# Editing a minibinder against a bacterial DUF2071 domain-containing protein

The target, a bacterial DUF2071 domain-containing protein, is represented by this sequence: MTSAEVLDRIAPTREPDAPVVMHQNWHHLLFLHWPIPPAELQRLIPAELTIDTFEGNGYVSLVAFTLTGVRPVLTPPLPWISSFHEVNVRTYVHNRGRDPGIWFFSLDASSAIAVAAARAAYKLPYFQSQIDFLASSDPIPTIDFAAHRTDPGGPTPANARIQYRAMEGIVTHAAPGTIEHFLVERYILYTIDDEHRLRRARVHHEPYPLQRAEVLGLDETLIWAAGIRRSEGHPLRHYAREVNVKVYPLESC

The starting design is a 63-residue minibinder: MEEGWKTIPVPPFKNPEGETVEVTIQIKTEIRDGEEVKLMRFHYRIEDLDGNVKEYESTIPIS

Predicted complex (target, then binder):
């Protein structure tokens, strides 16, 4: 008997029947994933959550991207306010065999507004960071992404420098039952509120237009700053050019 | 200060054009039909180099 026989990985991908509260657009997403024994991650997450596994492995992820159009509903995008960059460290979980989703260890963002709002609204572990982003003018740009945590409230050193690009080839939606779907098609995030209760929030977007990524350089301490010792081996590397995202209110589990 | 709103500090910053951007984020908990509803209000104030001010305000439910 396997945990795969218990988990419904399709229902979370459907749009919630709930009011949208925020819009966001995500661009140039890099997904890096390292396998980790589930027991090493389990000790780092709330007891109510279980590390989600694929073929016996848990995963830690480093995900870097640009956000645009970030705004509450019924608000137009505002220049310099609605756009920023983020890199996050996360793992994948389920709640008592249901509702597979994400547990974030850290989210480093270049917007003080986003950091303050997400901490207050969702109790997410956001940190202020200086993030430099350069994209070459080639048809398939090479991205040079550099993050440096400046938030005095977080573990340090916490940095990432990544040079990456989409690999030429097929752009596809990850098929259910594949590792790609397990890793990227996540629509629920979990958090702990001020009363120490497990909460969650939903996001919704179309499936990622997924392709392989080429990583030309990687130097990071963010996973270490989260208390995780990752392998030195090559991560799984994926890229998505863009998705348009709806964000929903925090809710009970 | 309006009653019941708590302010979340956000440091002011300057955009690339040198304009001062101030954002005030506020949270209020209300009881609606016997249940807690948390609201978040964003107030944006942008002062350009000539001293002209633009302001926007938005309120959303967050739980």

The site on the target is largely nonpolar. A helical face carries Ile113 among Ala112, Ala116, Ala117, Ala120 and Ala121, while a loop through Pro72, Thr75 and Leu78 leads to Trp80 and Ile81. Target Val21, Met22 and Leu250 meet the last of the binder's four strands.

All structures and outcomes here are computed, with binding judged from predicted complexes rather than measured. Each step edits the incumbent, the best design so far. Residues below are the binder's unless assigned to the target.

## 1. Val10 to Leu, Lys38 to Arg

Computationally, the binder carrying Val10 to Leu and Lys38 to Arg binds more favorably than the starting design. In its loop, Val10 meets only target Ile113, whereas the longer leucine also reaches target Ala112 and Ala116. On strand 3, Arg38 hydrogen-bonds to the backbone of target Ala120 and Ala121, where lysine has no lasting contact, despite the nearby positive charge of target Lys123. Either edit could supply the gain, and both are kept.

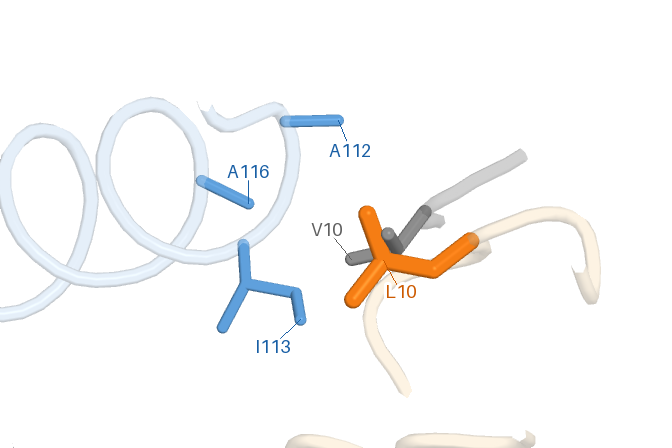
Val10 to Leu beside target Ala112, Ile113 and Ala116, with the old side chain gray, the new one orange and target residues blue. These views use one predicted model apiece and draw its polar contacts as dashes; a bond that most other predictions lack is treated as absent in the text.

## 2. Ile8 to Tyr, Tyr44 to Gln

Ile8 to Tyr with Tyr44 to Gln is expected to leave the binder holding the target far less tightly. Tyr8 settles against target Ala120, but on strand 3 glutamine gives up most of the packing of Tyr44 against target Thr75, Leu78 and Ile81. A smaller, polar side chain probably covers this patch poorly.

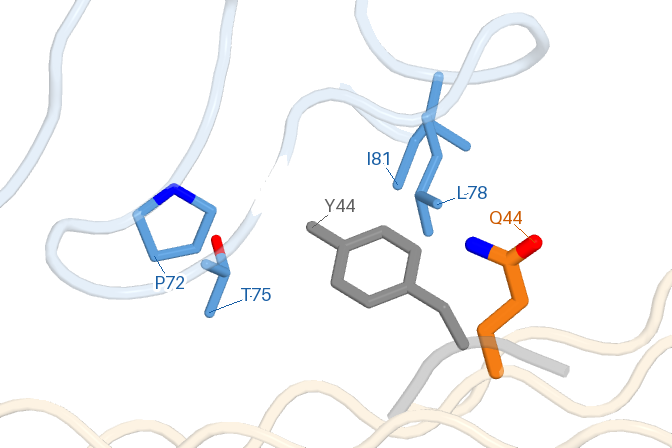
Tyr44 to Gln beside target Pro72, Thr75, Leu78 and Ile81.

## 3. Leu10 to Lys, Phe13 to Leu, Ile46 to Val, Ser58 to Tyr

For the variant with Leu10 to Lys, Phe13 to Leu, Ile46 to Val and Ser58 to Tyr, predicted affinity falls. Lys10 only grazes the target helix, and Tyr58 trades serine's hydrogen bond to the backbone of target Val73 for contact with target Thr75. These losses may matter most, since Leu13 still meets target Ile113 and position 46 has little contact to lose.

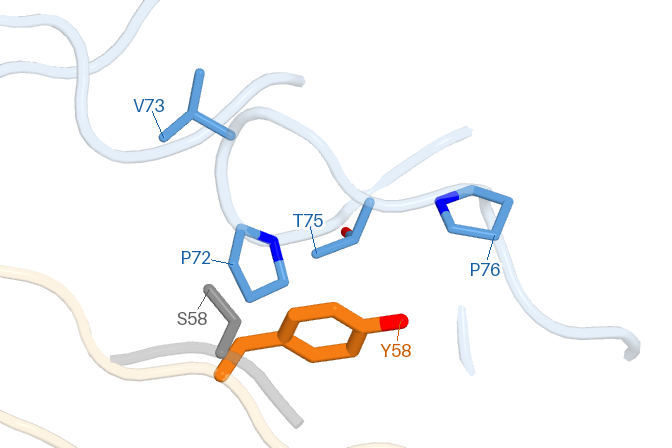
Ser58 to Tyr beside target Pro72, Val73, Thr75 and Pro76.

## 4. Lys54 to Thr, Ile60 to Phe, Ile62 to Leu

In this binder, Lys54 to Thr, Ile60 to Phe and Ile62 to Leu, all on strand 4, reduce modelled binding. Position 54 stays off the interface, and Leu62 reproduces isoleucine's contacts. Phe60 exchanges target Met22 for target Pro72, while neighboring Pro61 leaves target Val21, suggesting that the ring fits awkwardly.

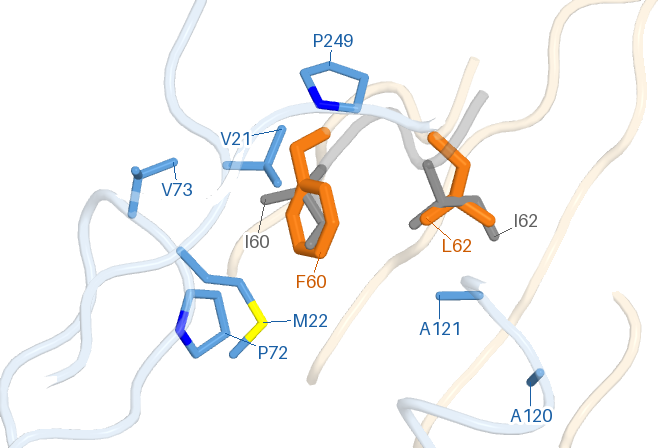
Ile60 to Phe and Ile62 to Leu beside target Val21, Met22, Pro72 and Ala121.

## 5. Phe13 to Ser, Arg38 to Asn, Ile60 to Val

Computationally, the binder carrying Phe13 to Ser, Arg38 to Asn and Ile60 to Val compares unfavorably with the incumbent. Each shorter side chain surrenders something: Ser13 loses target Ile113, Asn38 the hydrogen bonds to the target helix, and Val60 target Met22. Their separate costs cannot be distinguished.

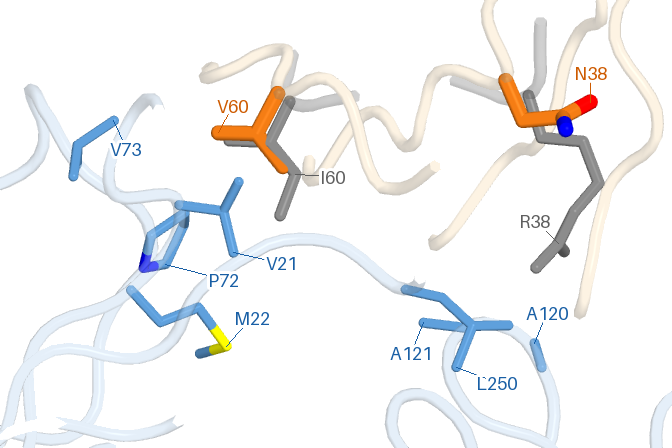
Ile60 to Val and Arg38 to Asn beside target Val21, Met22, Ala120 and Ala121.

## 6. Glu17 to Leu, Ile25 to Phe, Ile27 to Val

Glu17 to Leu, Ile25 to Phe and Ile27 to Val are predicted to leave binding much weaker. Val27 loses target Ala120, yet Leu17 gains target Trp80, and Phe25 spreads from target Ala117 onto target Ile113 and Ala116. The contacts do not explain so large a decline.

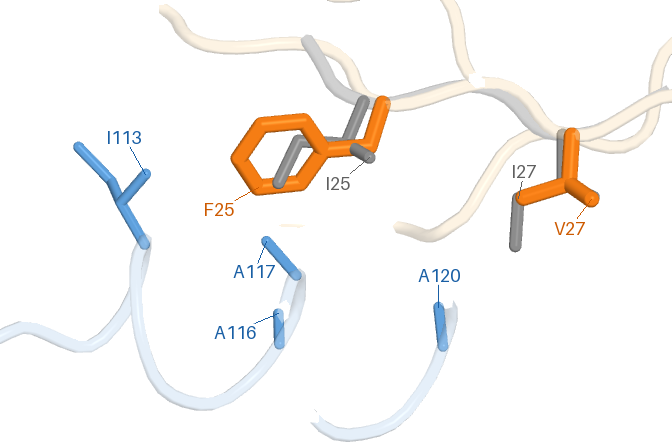
Ile25 to Phe and Ile27 to Val beside target Ile113, Ala116, Ala117 and Ala120.

## 7. Glu19 to Asp, Met40 to Asn, Phe42 to Trp

For the variant with Glu19 to Asp, Met40 to Asn and Phe42 to Trp, predicted affinity rises. On strand 3, Trp42 retains phenylalanine's contacts with target Pro72 and Ala117 and adds target Met22 and Ile113. Its larger ring bridges separate nonpolar parts of the site and plausibly drives the gain, since Asp19 has no steady partner and Asn40 largely withdraws from the target alanines. All three edits carry forward.

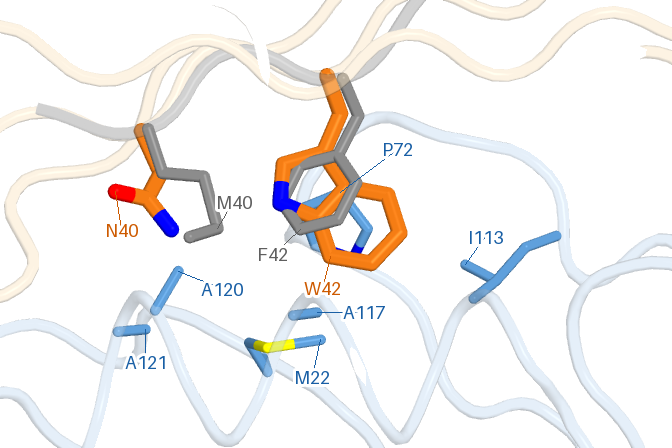
Phe42 to Trp and Met40 to Asn beside target Met22, Pro72, Ile113, Ala117 and Ala121.

## 8. Pro16 to Tyr, Arg38 to Trp, Ser58 to Leu

In this binder, Pro16 to Tyr, Arg38 to Trp and Ser58 to Leu sharply reduce predicted binding. No reliable placement on the target emerges, so the new contacts are unknown. The edits remove a proline resting on target Trp80 and two side chains that hydrogen-bond to the target backbone, any of which could matter.

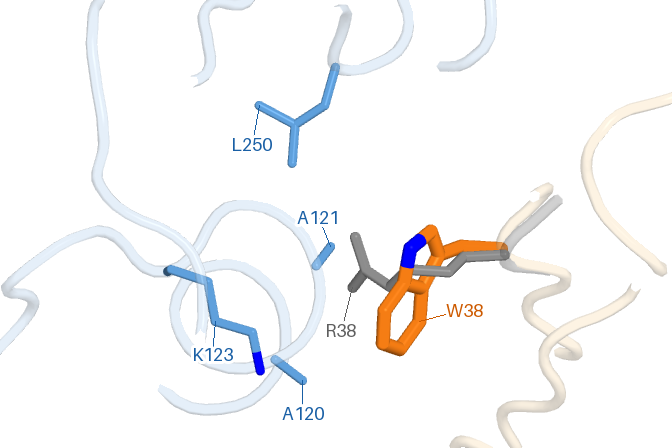
Arg38 to Trp, laid onto the earlier design's pose, beside target Ala120, Ala121, Lys123 and Leu250.

## 9. Pro11 to Lys, Glu22 to Lys, Ile27 to Thr, Asn40 to Met

Computationally, the binder carrying Pro11 to Lys, Glu22 to Lys, Ile27 to Thr and Asn40 to Met binds more favorably than the incumbent. The restored methionine covers target Ala117, Ala120 and Ala121, whose methyl groups should suit a flexible nonpolar chain better than an amide. This is the likeliest benefit, as neither lysine engages the target and Thr27 loosens contact with target Ala120. All four edits are kept.

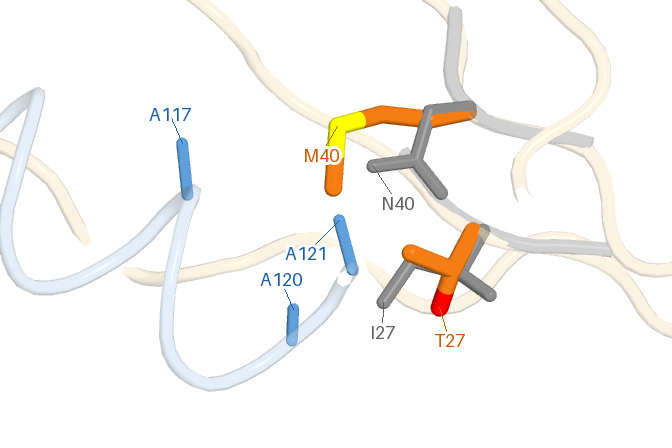
Asn40 to Met and Ile27 to Thr beside target Ala117, Ala120 and Ala121.

## 10. Arg38 to Glu, Trp42 to Phe, Ser58 to Thr, Ile62 to Phe

Arg38 to Glu, Trp42 to Phe, Ser58 to Thr and Ile62 to Phe are expected to leave the complex far less tightly bound. Glutamate cannot donate arginine's hydrogen bonds, and Phe42 falls short of target Met22 and Ile113. A salt bridge from Glu36 to target Arg197 also disappears. Thr58 and Phe62 preserve the earlier contacts, so suspicion falls mainly on positions 38 and 42.

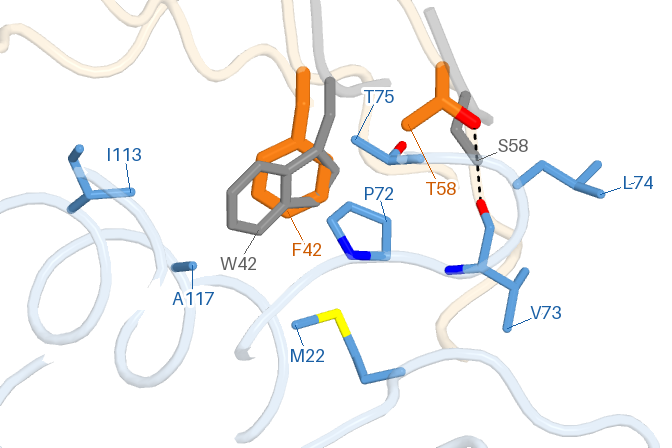
Trp42 to Phe and Ser58 to Thr beside target Met22, Pro72, Val73, Ile113 and Ala117.

## 11. Asn15 to Tyr, Ile62 to Leu

For the variant with Asn15 to Tyr and Ile62 to Leu, computed affinity falls. On strand 1, Tyr15 keeps target Trp80 and adds a hydrogen bond to the backbone of target Pro79, while Leu62 retains isoleucine's partners. The cost may be indirect, since binder Val21 and Ile46 both lose target Trp80.

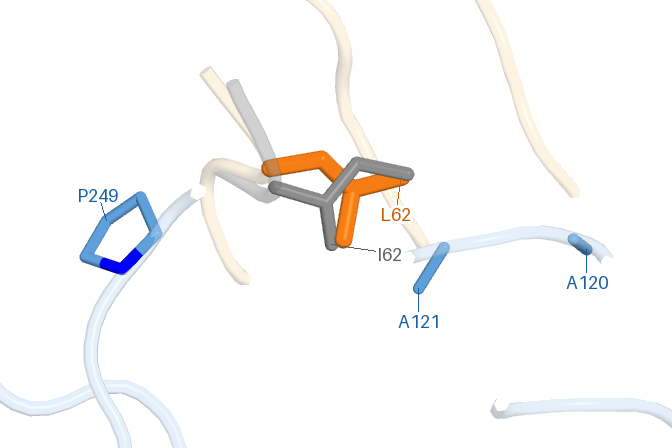
Ile62 to Leu beside target Ala120, Ala121 and Pro249.

## 12. Asn15 to Lys, Ile60 to Leu

In this binder, Asn15 to Lys and Ile60 to Leu greatly reduce modelled binding. Lys15 still lies against target Trp80. Ile60 spans target Val21, Met22 and Pro72, whereas leucine reaches only the first. Because the two are isomers, side-chain shape appears to matter here beyond size.

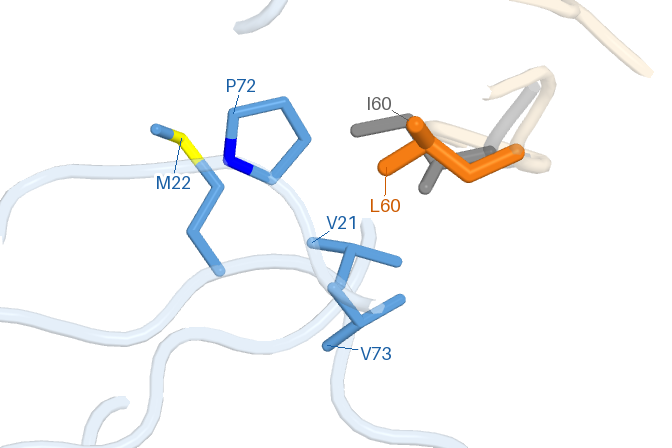
Ile60 to Leu beside target Val21, Met22, Pro72 and Val73.

## 13. Pro16 to Ala, Val23 to Ala

Computationally, the binder carrying Pro16 to Ala and Val23 to Ala binds far less favorably than the incumbent. On strand 2, Ala23 keeps target Ile113 but loses target Ile81. Ala16 still touches target Trp80, although removing proline's ring may loosen the binder loop.

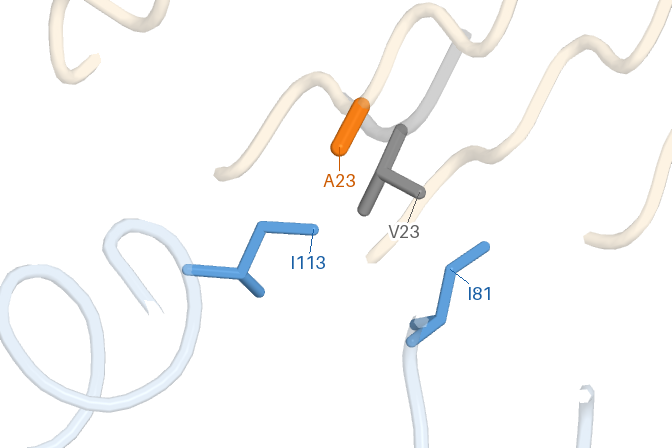
Val23 to Ala beside target Ile81 and Ile113.

## 14. Phe13 to Tyr, Glu36 to Ile, Ser58 to Gly, Ile62 to Asp

Phe13 to Tyr, Glu36 to Ile, Ser58 to Gly and Ile62 to Asp are predicted to leave binding far weaker. The modelled complex is too uncertain to read. In the incumbent, these side chains meet target Trp80, Arg197, Val73 and Ala121, respectively. Isoleucine cannot form the salt bridge, glycine lacks serine's hydroxyl, and both glycine and aspartate may destabilize strand 4.

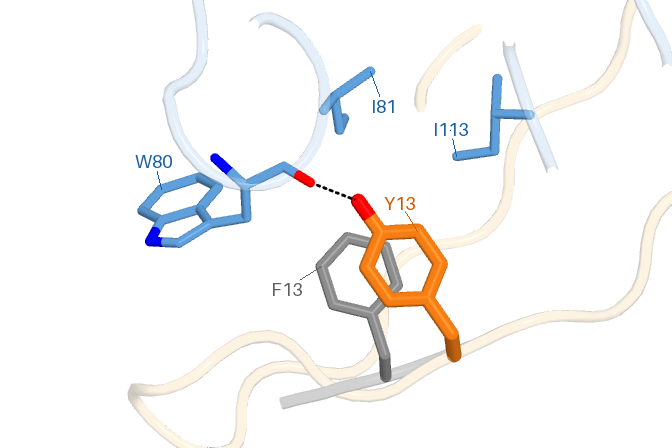
Phe13 to Tyr beside target Trp80, Ile81 and Ile113.

## 15. Pro16 to Leu, Ile25 to Thr

For the variant with Pro16 to Leu and Ile25 to Thr, predicted affinity falls steeply. Leu16 loses proline's contact with target Trp80, and Thr25 gives up an already marginal contact with the target helix. Proline's compact, rigid ring may matter more than hydrophobicity alone.

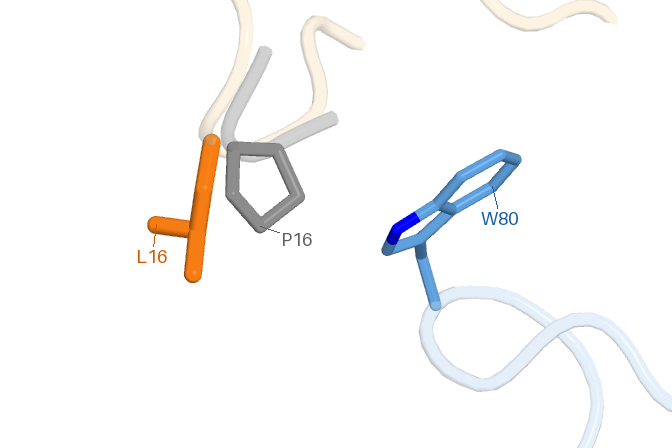
Pro16 to Leu beside target Trp80.

## 16. Pro16 to Ile, Met40 to Phe, Ile46 to Val

In this binder, Pro16 to Ile, Met40 to Phe and Ile46 to Val strongly reduce computed binding. Phe40 covers the same target alanines as methionine, and Val46 retains target Trp80, but Ile16 loses that tryptophan. This again suggests a role for proline, although losses elsewhere, including the Glu36 salt bridge, may contribute.

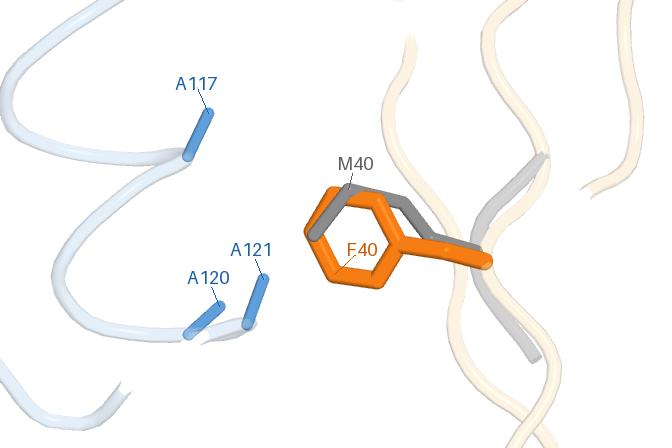
Met40 to Phe beside target Ala117, Ala120 and Ala121.

## 17. Phe13 to Arg, Asn15 to Tyr, Val23 to Met, Ile62 to Met

Computationally, the binder carrying Phe13 to Arg, Asn15 to Tyr, Val23 to Met and Ile62 to Met compares very unfavorably with the incumbent. Arg13 leaves target Trp80 and Met23 leaves target Ile81. Tyr15 touches both, apparently without compensating, while Met62 keeps isoleucine's contacts. Disturbed packing around this nonpolar pair is a plausible cause.

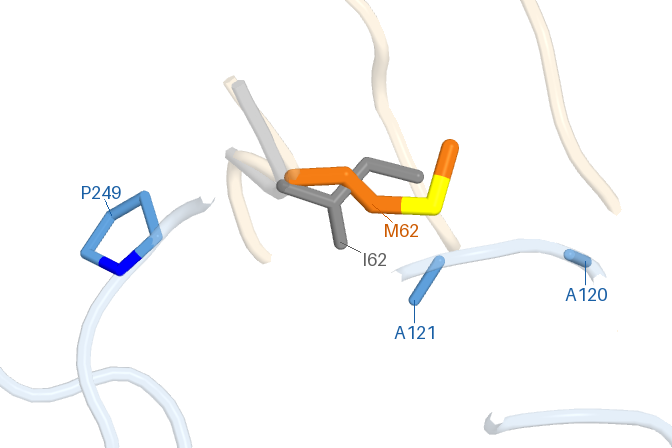
Ile62 to Met beside target Ala120, Ala121 and Pro249.

## The final design and what the target favors

The best design is the incumbent from step 9, which builds on steps 1 and 7: MEEGWKTIPLKPFKNPEGDTVKVTIQTKTEIRDGEEVRLMRWHYRIEDLDGNVKEYESTIPIS

It is predicted to bind far better than the start, with a confidently modelled interface. Its net edits are Val10 to Leu, Pro11 to Lys, Glu19 to Asp, Glu22 to Lys, Ile27 to Thr, Lys38 to Arg and Phe42 to Trp.

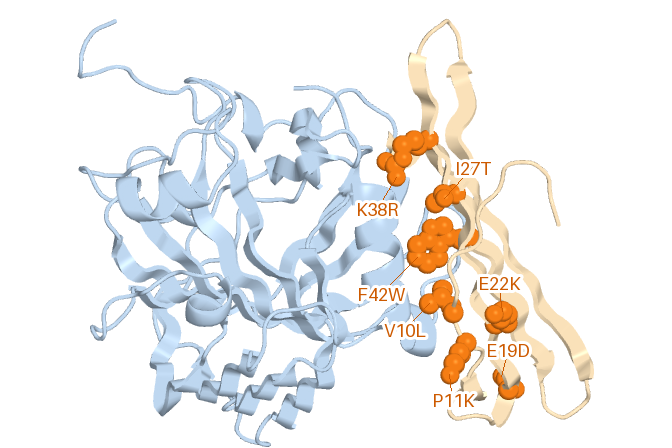
The final complex, with the target pale blue, the binder pale orange and side chains that differ from the start as orange spheres.

Because every step combines edits, preferences at single positions remain inferences. The predictions favor a closely fitted nonpolar face: a large aromatic, Trp42, bridging target Met22, Pro72 and the helix; Leu10 and Met40 along that helix; and branched Ile60 against target Val21 and Met22. Around target Trp80 and Ile81, they favor aromatic Phe13 and Tyr44, rigid Pro16 and compact Val23.

The favored polar contacts are hydrogen bonds from Arg38 and Ser58 to the target backbone, and the salt bridge from Glu36 to target Arg197. The backbone of Ile62 pairs with that of target Leu250, a bond that survives nonpolar replacements, although no variant carrying one improves.

The predictions argue against replacing Pro16, reshaping Ile25 or Ile60, removing the hydrogen-bond donors at 38 and 58, or placing charged or smaller polar side chains at 10, 13 and 44.